Client: The target is a eukaryotic thioredoxin-like protein 4A homolog, possibly a single domain of it. Its sequence is: MGGLLIKQLSTEEDRVVVIRFGHDYNPECMKQDDILASIAEKVKNMAVIYVVDITEVPDLNSMYELYDDCPTMFFYRNKHIMVDLGTGNNNKINWALTNKQDMIDIIETVYKGARKGKGLVNSPRDFSPQYKFLKKKKKKKNKKKQKKKIKKIKKKIKNN

My starting minibinder is: MTFKEYVEKNPDESIAGKIDFLFEYVAEKKSYKKNGKEYVINRLSAEDVFILMELMDKEAKKQ

Modelled complex:
């Protein structure tokens, strides 16, 4: 039975492993997954893309500090690849990107740097303004939700 | 065939080959519609993520 061989040429090409941790139902994860799914075919020569539910991998959560809503990490051969995005967190992308091309450019940068043996690559652009804006927007939204919950609790206490 | 079974039966295969098998034959290909758009993404089980990470750590120690 000679037809069992997985073609060895494809197995000799190392690719970046991209993993989005979180939950499929999380709104930030849904935004990031939309981007990741839309580009997966375009980047398949450089990267494989996976999603993982963080409730199923508690050991990884503590090892990689996967406490953000939508962490995306990069690995190459055996190595967690860090990316300086200008955010102060080089270990992961800890927000949902807003642009497909930005994700492609980051993956390409990681791929090229990792193949040269780098464990840390510099982002193709500064993402700190985008990150700060989205973080500020999320903080506002969370304050609104907390105020709404407190209002409901106060109303229940009054009526009892 | 599970990823665990594949890895056990193919100890000499490169980590790149094992990753290709995981991507092509093991990872669940989820297709669903969001906001009128269809997309496909690969989902890993917890066990498969753990196995993948152990393989990557083991390979790093050879270096």
């Amino acid at each position: 039975m000679g037809g069992l061989l997985i073609k060895q040429l494809s197995t000799e090409e190392d690719r970046v492993v991209v993993i989005r941790f979180g939950h499929d139902y999380n709104p930030e994860c849904m935004k990031q997954d939309d981007i990741l799914a839309s580009i997966a075919e375009k980047v398949k020569n450089m990267a494989v893309i996976y999603v993982v539910d963080i409730t199923e991998v508690p050991d990884l959560n503590s090892m990689y500090e996967l406490y953000d809503d939508c962490p995306t990490m990069f690995f190459y051969r055996n190595k967690h690849i860090m990316v300086d995005l200008g955010t102060g967190n080089n270990n992961k992308i800890n927000w949902a990107l807003t642009n497909k091309q930005d994700m492609i450019d980051i993956i390409e940068t990681v791929y090229k740097g990792a193949r040269k043996g780098k464990g840390l690559v510099n982002s193709p652009r500064d993402f700190s303004p985008q990150y700060k804006f989205l973080k500020k927007k999320k903080k506002k939204k969370n304050k609104k939700k907390q105020k709404k919950k407190i209002k409901k609790i106060k109303k229940k206490i009054k009526n009892n | 065939m599970t990823f665990k079974e594949y890895v056990e039966k193919n100890p000499d295969e490169s980590i790149a080959g094992k990753i290709d098998f995981l991507f092509e034959y093991v990872a669940e290909k989820k297709s669903y519609k969001k906001n009128g758009k269809e997309y496909v993404i690969n989902r890993l089980s917890a066990e498969d993520v753990f196995i993948l990470m152990e393989l990557m750590d083991k390979e790093a120690k050879k270096q």

What is the site like?

Consultant: It spans helices, strands and loops, mixing hydrophobic target residues such as I19, F21, Y50 and F75 with charged ones such as R15, D24 and D34. The starting binder, our first working design, has no reliable placement on it. All structures and effects on binding here are computational predictions, not measurements.

Client: With M56Q+A60L, does the binder become less sticky?

Consultant: No, it is predicted to be about equally sticky. Helix 3 gains a polar side chain and helix 4 a larger hydrophobic one, but the placement stays uncertain, and neither is kept.

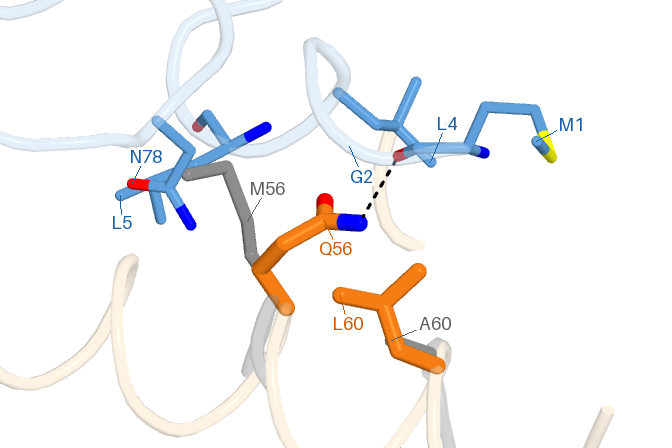
M56Q+A60L near target L4, L5 and N78, with old side chains gray (overlaid on the new pose), new ones orange and target residues blue. In every panel, a dashed line is a polar contact in that particular model; the text goes by what most predictions agree on, which may be fewer bonds.

Client: What would you expect from Y39Q?

Consultant: Expect roughly unchanged binding. Trading a ring for an amide on strand 2 leaves the binder without a clear docking position, so Y39 stays.

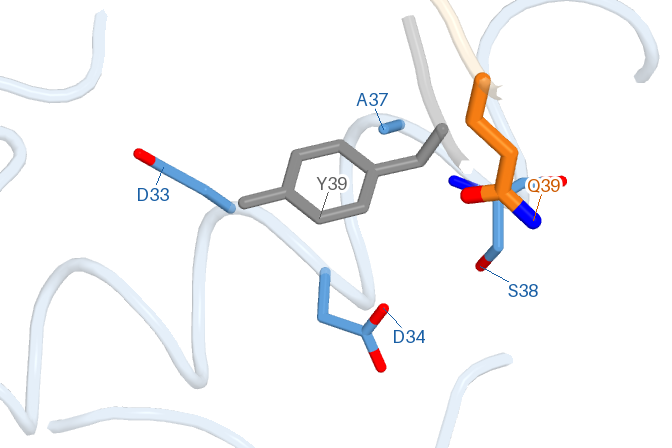
Y39Q with target D33, D34, A37 and S38.

Client: After A16H, does binding go down?

Consultant: No, predicted binding stays about level. The histidine on helix 2 rests against target E13, where alanine has no dependable contact, but this brings no clear advantage and is not kept.

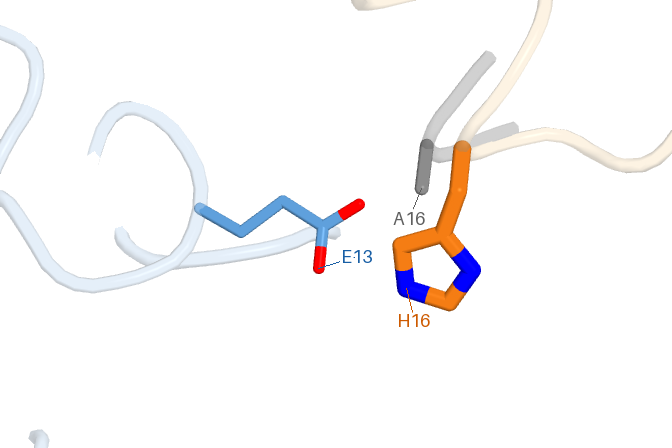
A16H beside target E13, with the old binder overlaid on the new pose.

Client: Does F23M+I41V enhance affinity over the working design?

Consultant: No, computed affinity is comparable. These positions, on helix 2 and strand 2, remain hydrophobic, and the docking remains unresolved. Neither replacement is adopted.

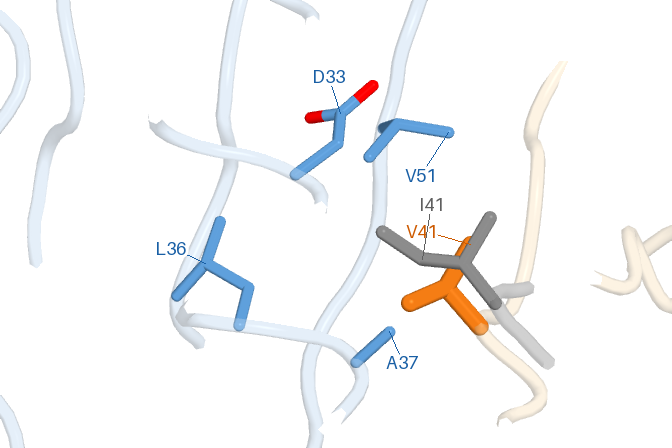
I41V with target D33, L36, A37 and V51.

Client: Is the L44F mutant less sticky?

Consultant: Yes, less sticky in the prediction, so L44 stays. A ring may be too bulky at this spot on strand 2, but there are no trustworthy contacts to confirm that.

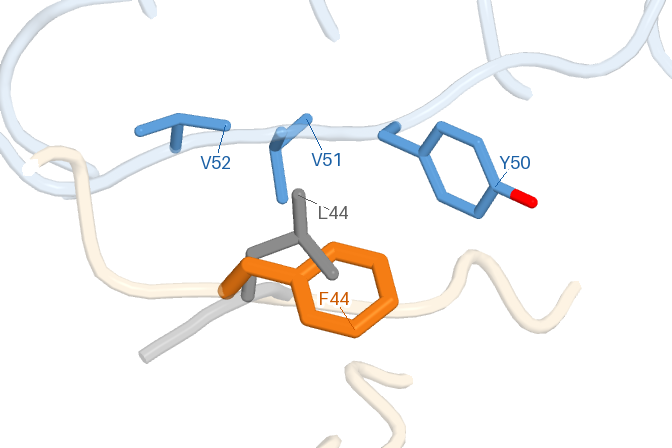
L44F with target Y50, V51 and V52.

Client: What should I expect from Q63N?

Consultant: Expect much the same binding. Shortening the amide side chain at the binder's tail settles no pose, and we still hold the starting sequence.

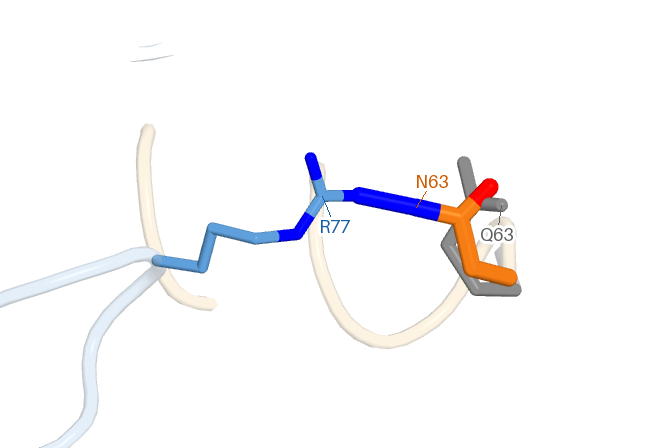
Q63N near target R77, with the old binder overlaid on the new pose.

Client: Does binding drop after M53L+E59Q?

Consultant: No, predicted binding goes up, and a well-defined complex appears. L53 on helix 3 nestles among target I19, F21, L60, Y64 and F75, while Q59 on helix 4 lies against target N78. Leucine plausibly suits that hydrophobic pocket, though either replacement could be responsible. Both enter the working design.

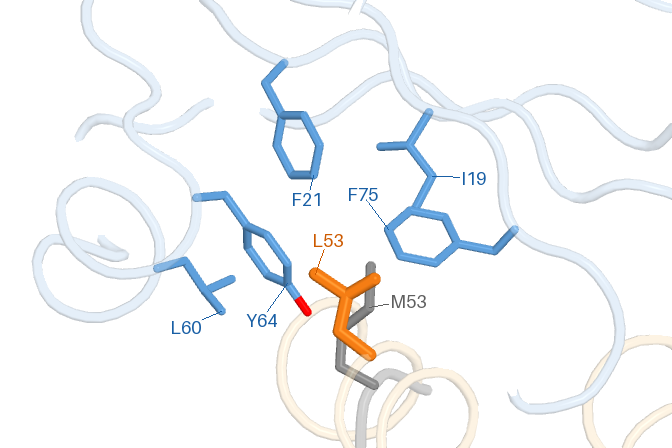
M53L with target I19, F21, L60, Y64 and F75.

Client: What would adding A46F+L53F do?

Consultant: Expect far weaker binding. In the working design, helix 3 sets A46 against target E56 and L53 in the pocket. With two rings there, the defined pose is lost, perhaps through crowding, so both are discarded.

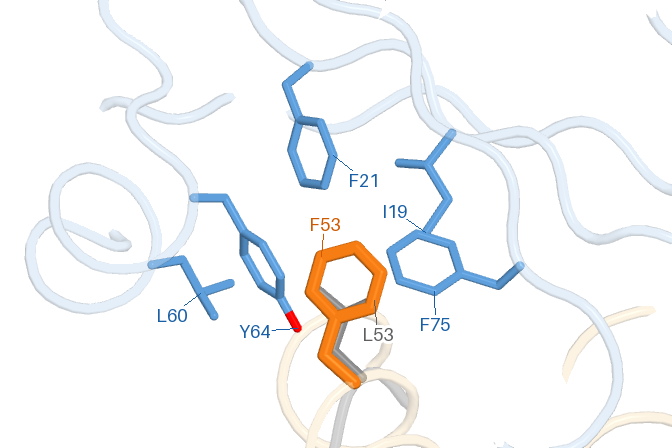
L53F overlaid on the earlier pose, with target I19, F21, L60, Y64 and F75.

Client: Does V40S+N42Y show enhanced affinity?

Consultant: No, modelled affinity is diminished, and the pair is dropped. On strand 2, V40 only grazes target A37 and A40, whereas N42 leans on target Y50 and shares a backbone hydrogen bond with target V51. The mutant has no clear placement, possibly because that strand pairing is disturbed.

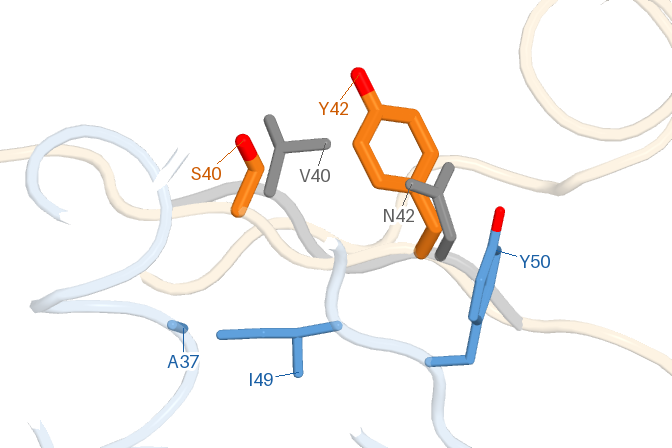
V40S+N42Y with target A37, I49 and Y50.

Client: Does R43F+M56W make the binder less sticky?

Consultant: Yes, it is predicted to be far less sticky. R43 on strand 2 forms a salt bridge with target D24 and touches target V51. M56 lies against target V17, F75, Y76 and R77, its backbone hydrogen-bonded to that of target K79. Phenylalanine cannot make the bridge, and tryptophan may not fit. Docking becomes uncertain, and neither is kept.

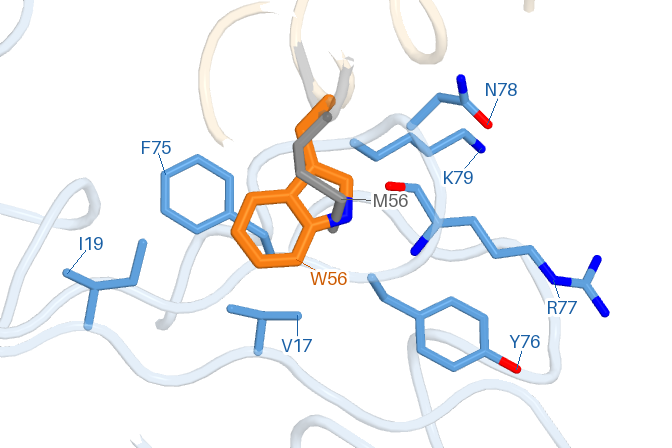
M56W overlaid on the earlier pose, with target V17, F75, Y76, R77 and K79.

Client: What would you expect with A16K+Y25L?

Consultant: Expect much weaker binding, so the working design stands. On helix 2, A16 sits against target D14, while Y25 has no consistent target partner. Lysine might seem suited to an acidic neighbour, yet the mutant loses its defined pose. The contacts do not explain this.

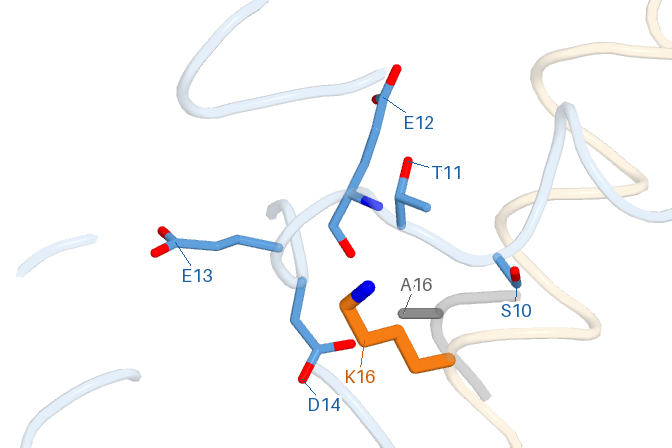
A16K overlaid on the earlier pose, with target E12, E13 and D14.

Client: After N42V+Q59D, does binding fall?

Consultant: Yes, predicted binding falls sharply. The two amides meet target Y50 and N78, respectively. With a branched hydrophobe and an acid in their places, the binder has no reliable position. Either could be to blame, and both are set aside.

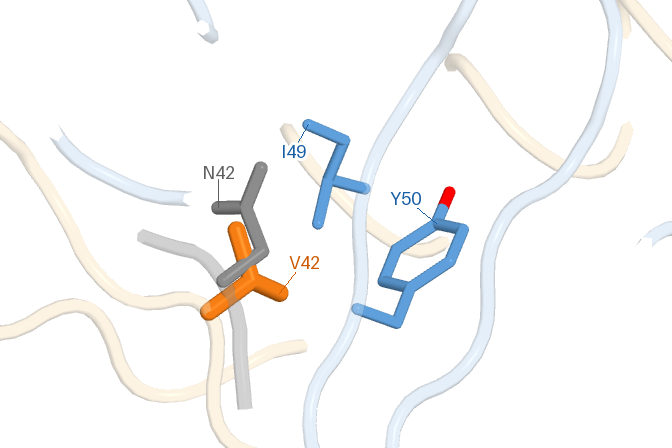
N42V overlaid on the earlier pose, with target I49 and Y50.

Client: Is affinity enhanced by N42M+M56W?

Consultant: No, computed affinity is diminished, and neither is retained. This alters both the strand contact with target Y50 and the helix contact around target F75, leaving the docking unresolved. The larger side chains may fit poorly at either spot.

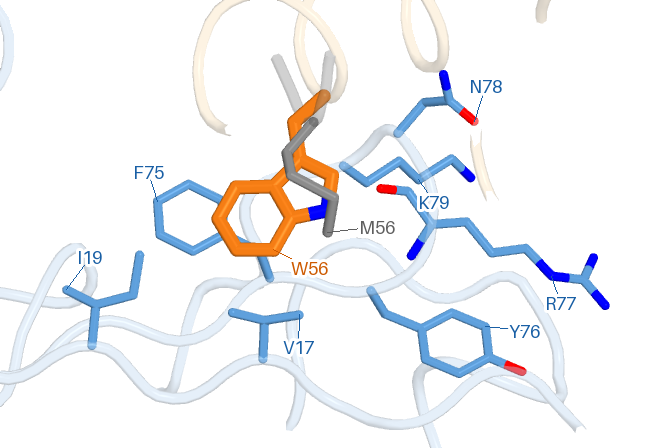
M56W overlaid on the earlier pose, with target V17, I19, F75, Y76 and R77.

Client: With E13I+M56Y, is the binder less sticky?

Consultant: Yes, less sticky by prediction, with no settled pose, so we keep neither. The binder's loop residue E13 has no steady partner on the target. That casts suspicion on the rigid ring replacing flexible M56 beside target F75, without proving it responsible.

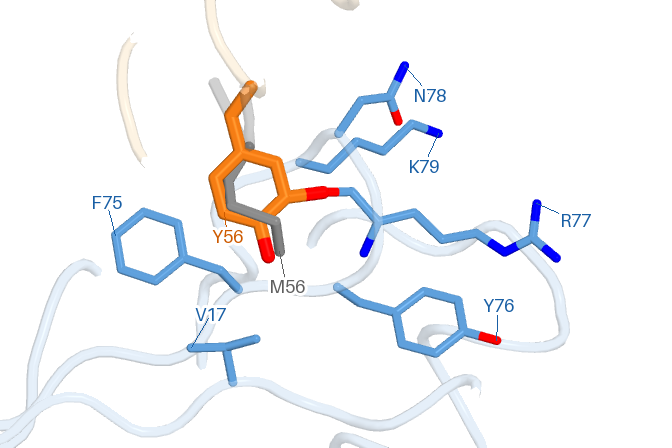
M56Y with target V17, F75, Y76, R77 and K79.

Client: What is likely with I19Q+M56V?

Consultant: Expect weaker binding. Binder I19, on helix 2, and M56 both touch target V17. Making one polar and the other shorter probably erodes that hydrophobic packing. The placement turns uncertain, and the working design is unchanged.

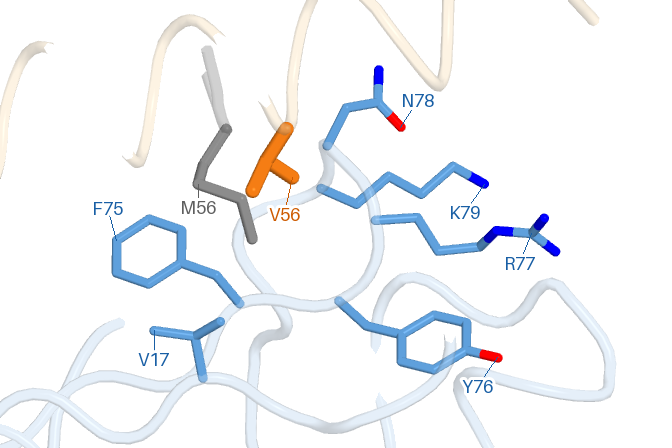
M56V with target V17, F75, Y76, R77 and K79.

Client: Does binding go down after F23E?

Consultant: No, predicted binding rises greatly. F23 on helix 2 rests on target V48 and Y50. Glutamate still touches V48, but also forms a salt bridge with target R15 and a hydrogen bond to Y50 involving the backbone. These polar partners likely explain the gain.

Elsewhere, binder I41, A46 and D57 pick up target A37, V57 and Y64, respectively, while binder L44 and L53 lose touch with target V52 and L60. F23E joins the working design.

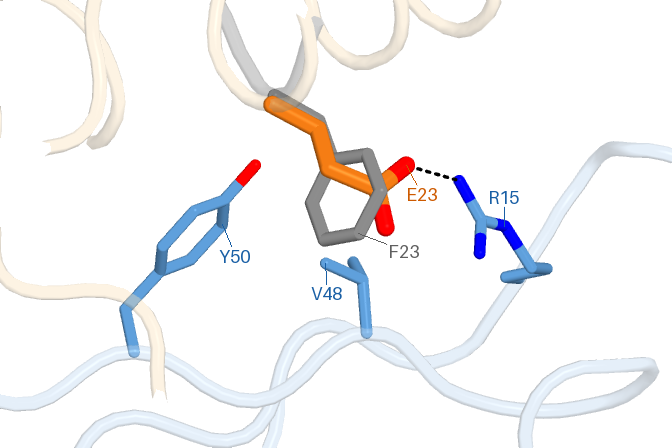
F23E with target R15, V48 and Y50.

Client: Does A27L+R43L enhance affinity over that design?

Consultant: No, predicted affinity is greatly diminished, and both are rejected. Binder A27, in a loop, only brushes target Y50, while R43 pairs with target D24. Losing that salt bridge may be why the pose becomes uncertain, though added bulk at 27 could contribute.

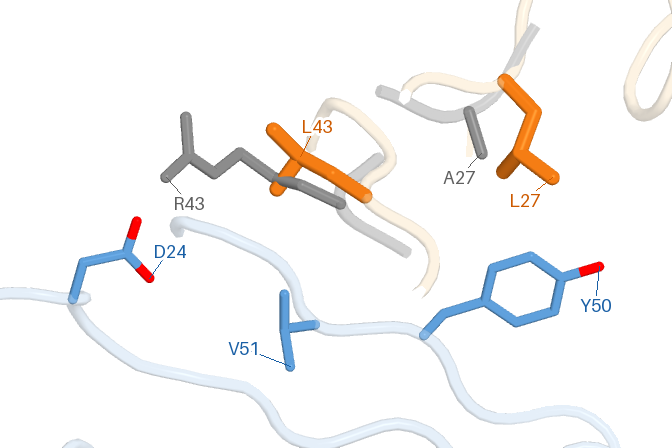
A27L+R43L with target D24, Y50 and V51.

Client: Does D20N+Y32I leave the binder less sticky?

Consultant: No, it is modelled as stickier, and both are kept. D20 on helix 2 forms a salt bridge with target R15 but sits near the negative target E13. Asparagine hydrogen-bonds to R15 instead, presumably easing the repulsion. On strand 1, Y32 hydrogen-bonds to target D33 and D34 and touches target A37, whereas isoleucine simply packs against D33 and A37. The two effects cannot be separated.

Binder K58 also gains a backbone hydrogen bond with target N78, and binder A16 meets target E12. Against that, binder E13 nears the like-charged E12, and binder K34 loses its salt bridge with target D34.

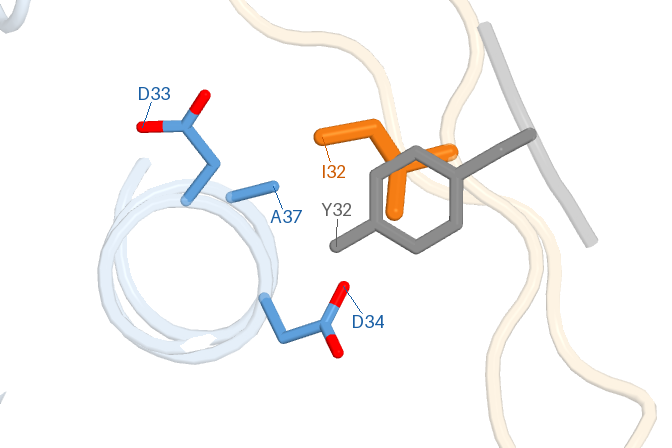
Y32I with target D33, D34 and A37.

Client: Which design is best overall?

Consultant: The one carrying D20N+F23E+Y32I+M53L+E59Q, which has a confidently modelled interface and is predicted to bind far better than the start. Its sequence is: MTFKEYVEKNPDESIAGKINFLEEYVAEKKSIKKNGKEYVINRLSAEDVFILLELMDKQAKKQ

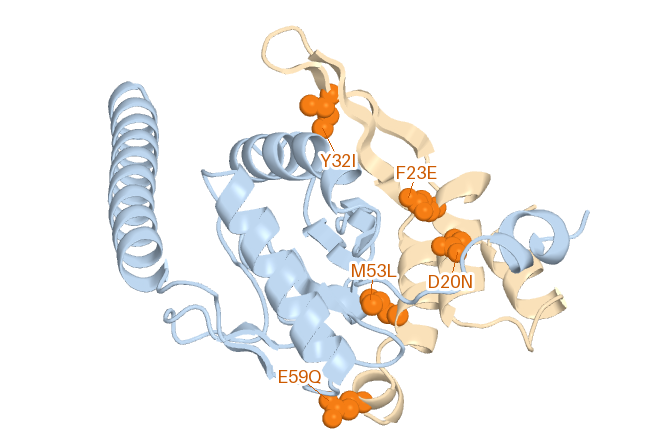
The final complex, with the target pale blue, the binder pale orange and side chains that differ from the start as orange spheres.

Client: So what does this target want from a binder?

Consultant: The predictions favor medium-sized hydrophobic side chains on helix 3: L53 in the pocket of target I19, F21, Y64 and F75, and M56 beside target V17 and F75. They favor a strand whose backbone pairs with target V51 through binder N42 and L44, with positive R43 reaching target D24. On helix 2, the clearest single lesson is glutamate at 23, facing target R15. Neutral N20, hydrophobic I32 and the amide Q59 also feature in the best binder, though they and L53 are supported only as parts of pairs.

They disfavor mutants that put aromatic rings at binder positions 42, 44, 46, 53 or 56, remove the charge at 43, thin the packing on target V17, or combine A16K with Y25L. Apart from L44F, those warnings come from paired replacements, so treat each position as a suspect rather than a proven cause.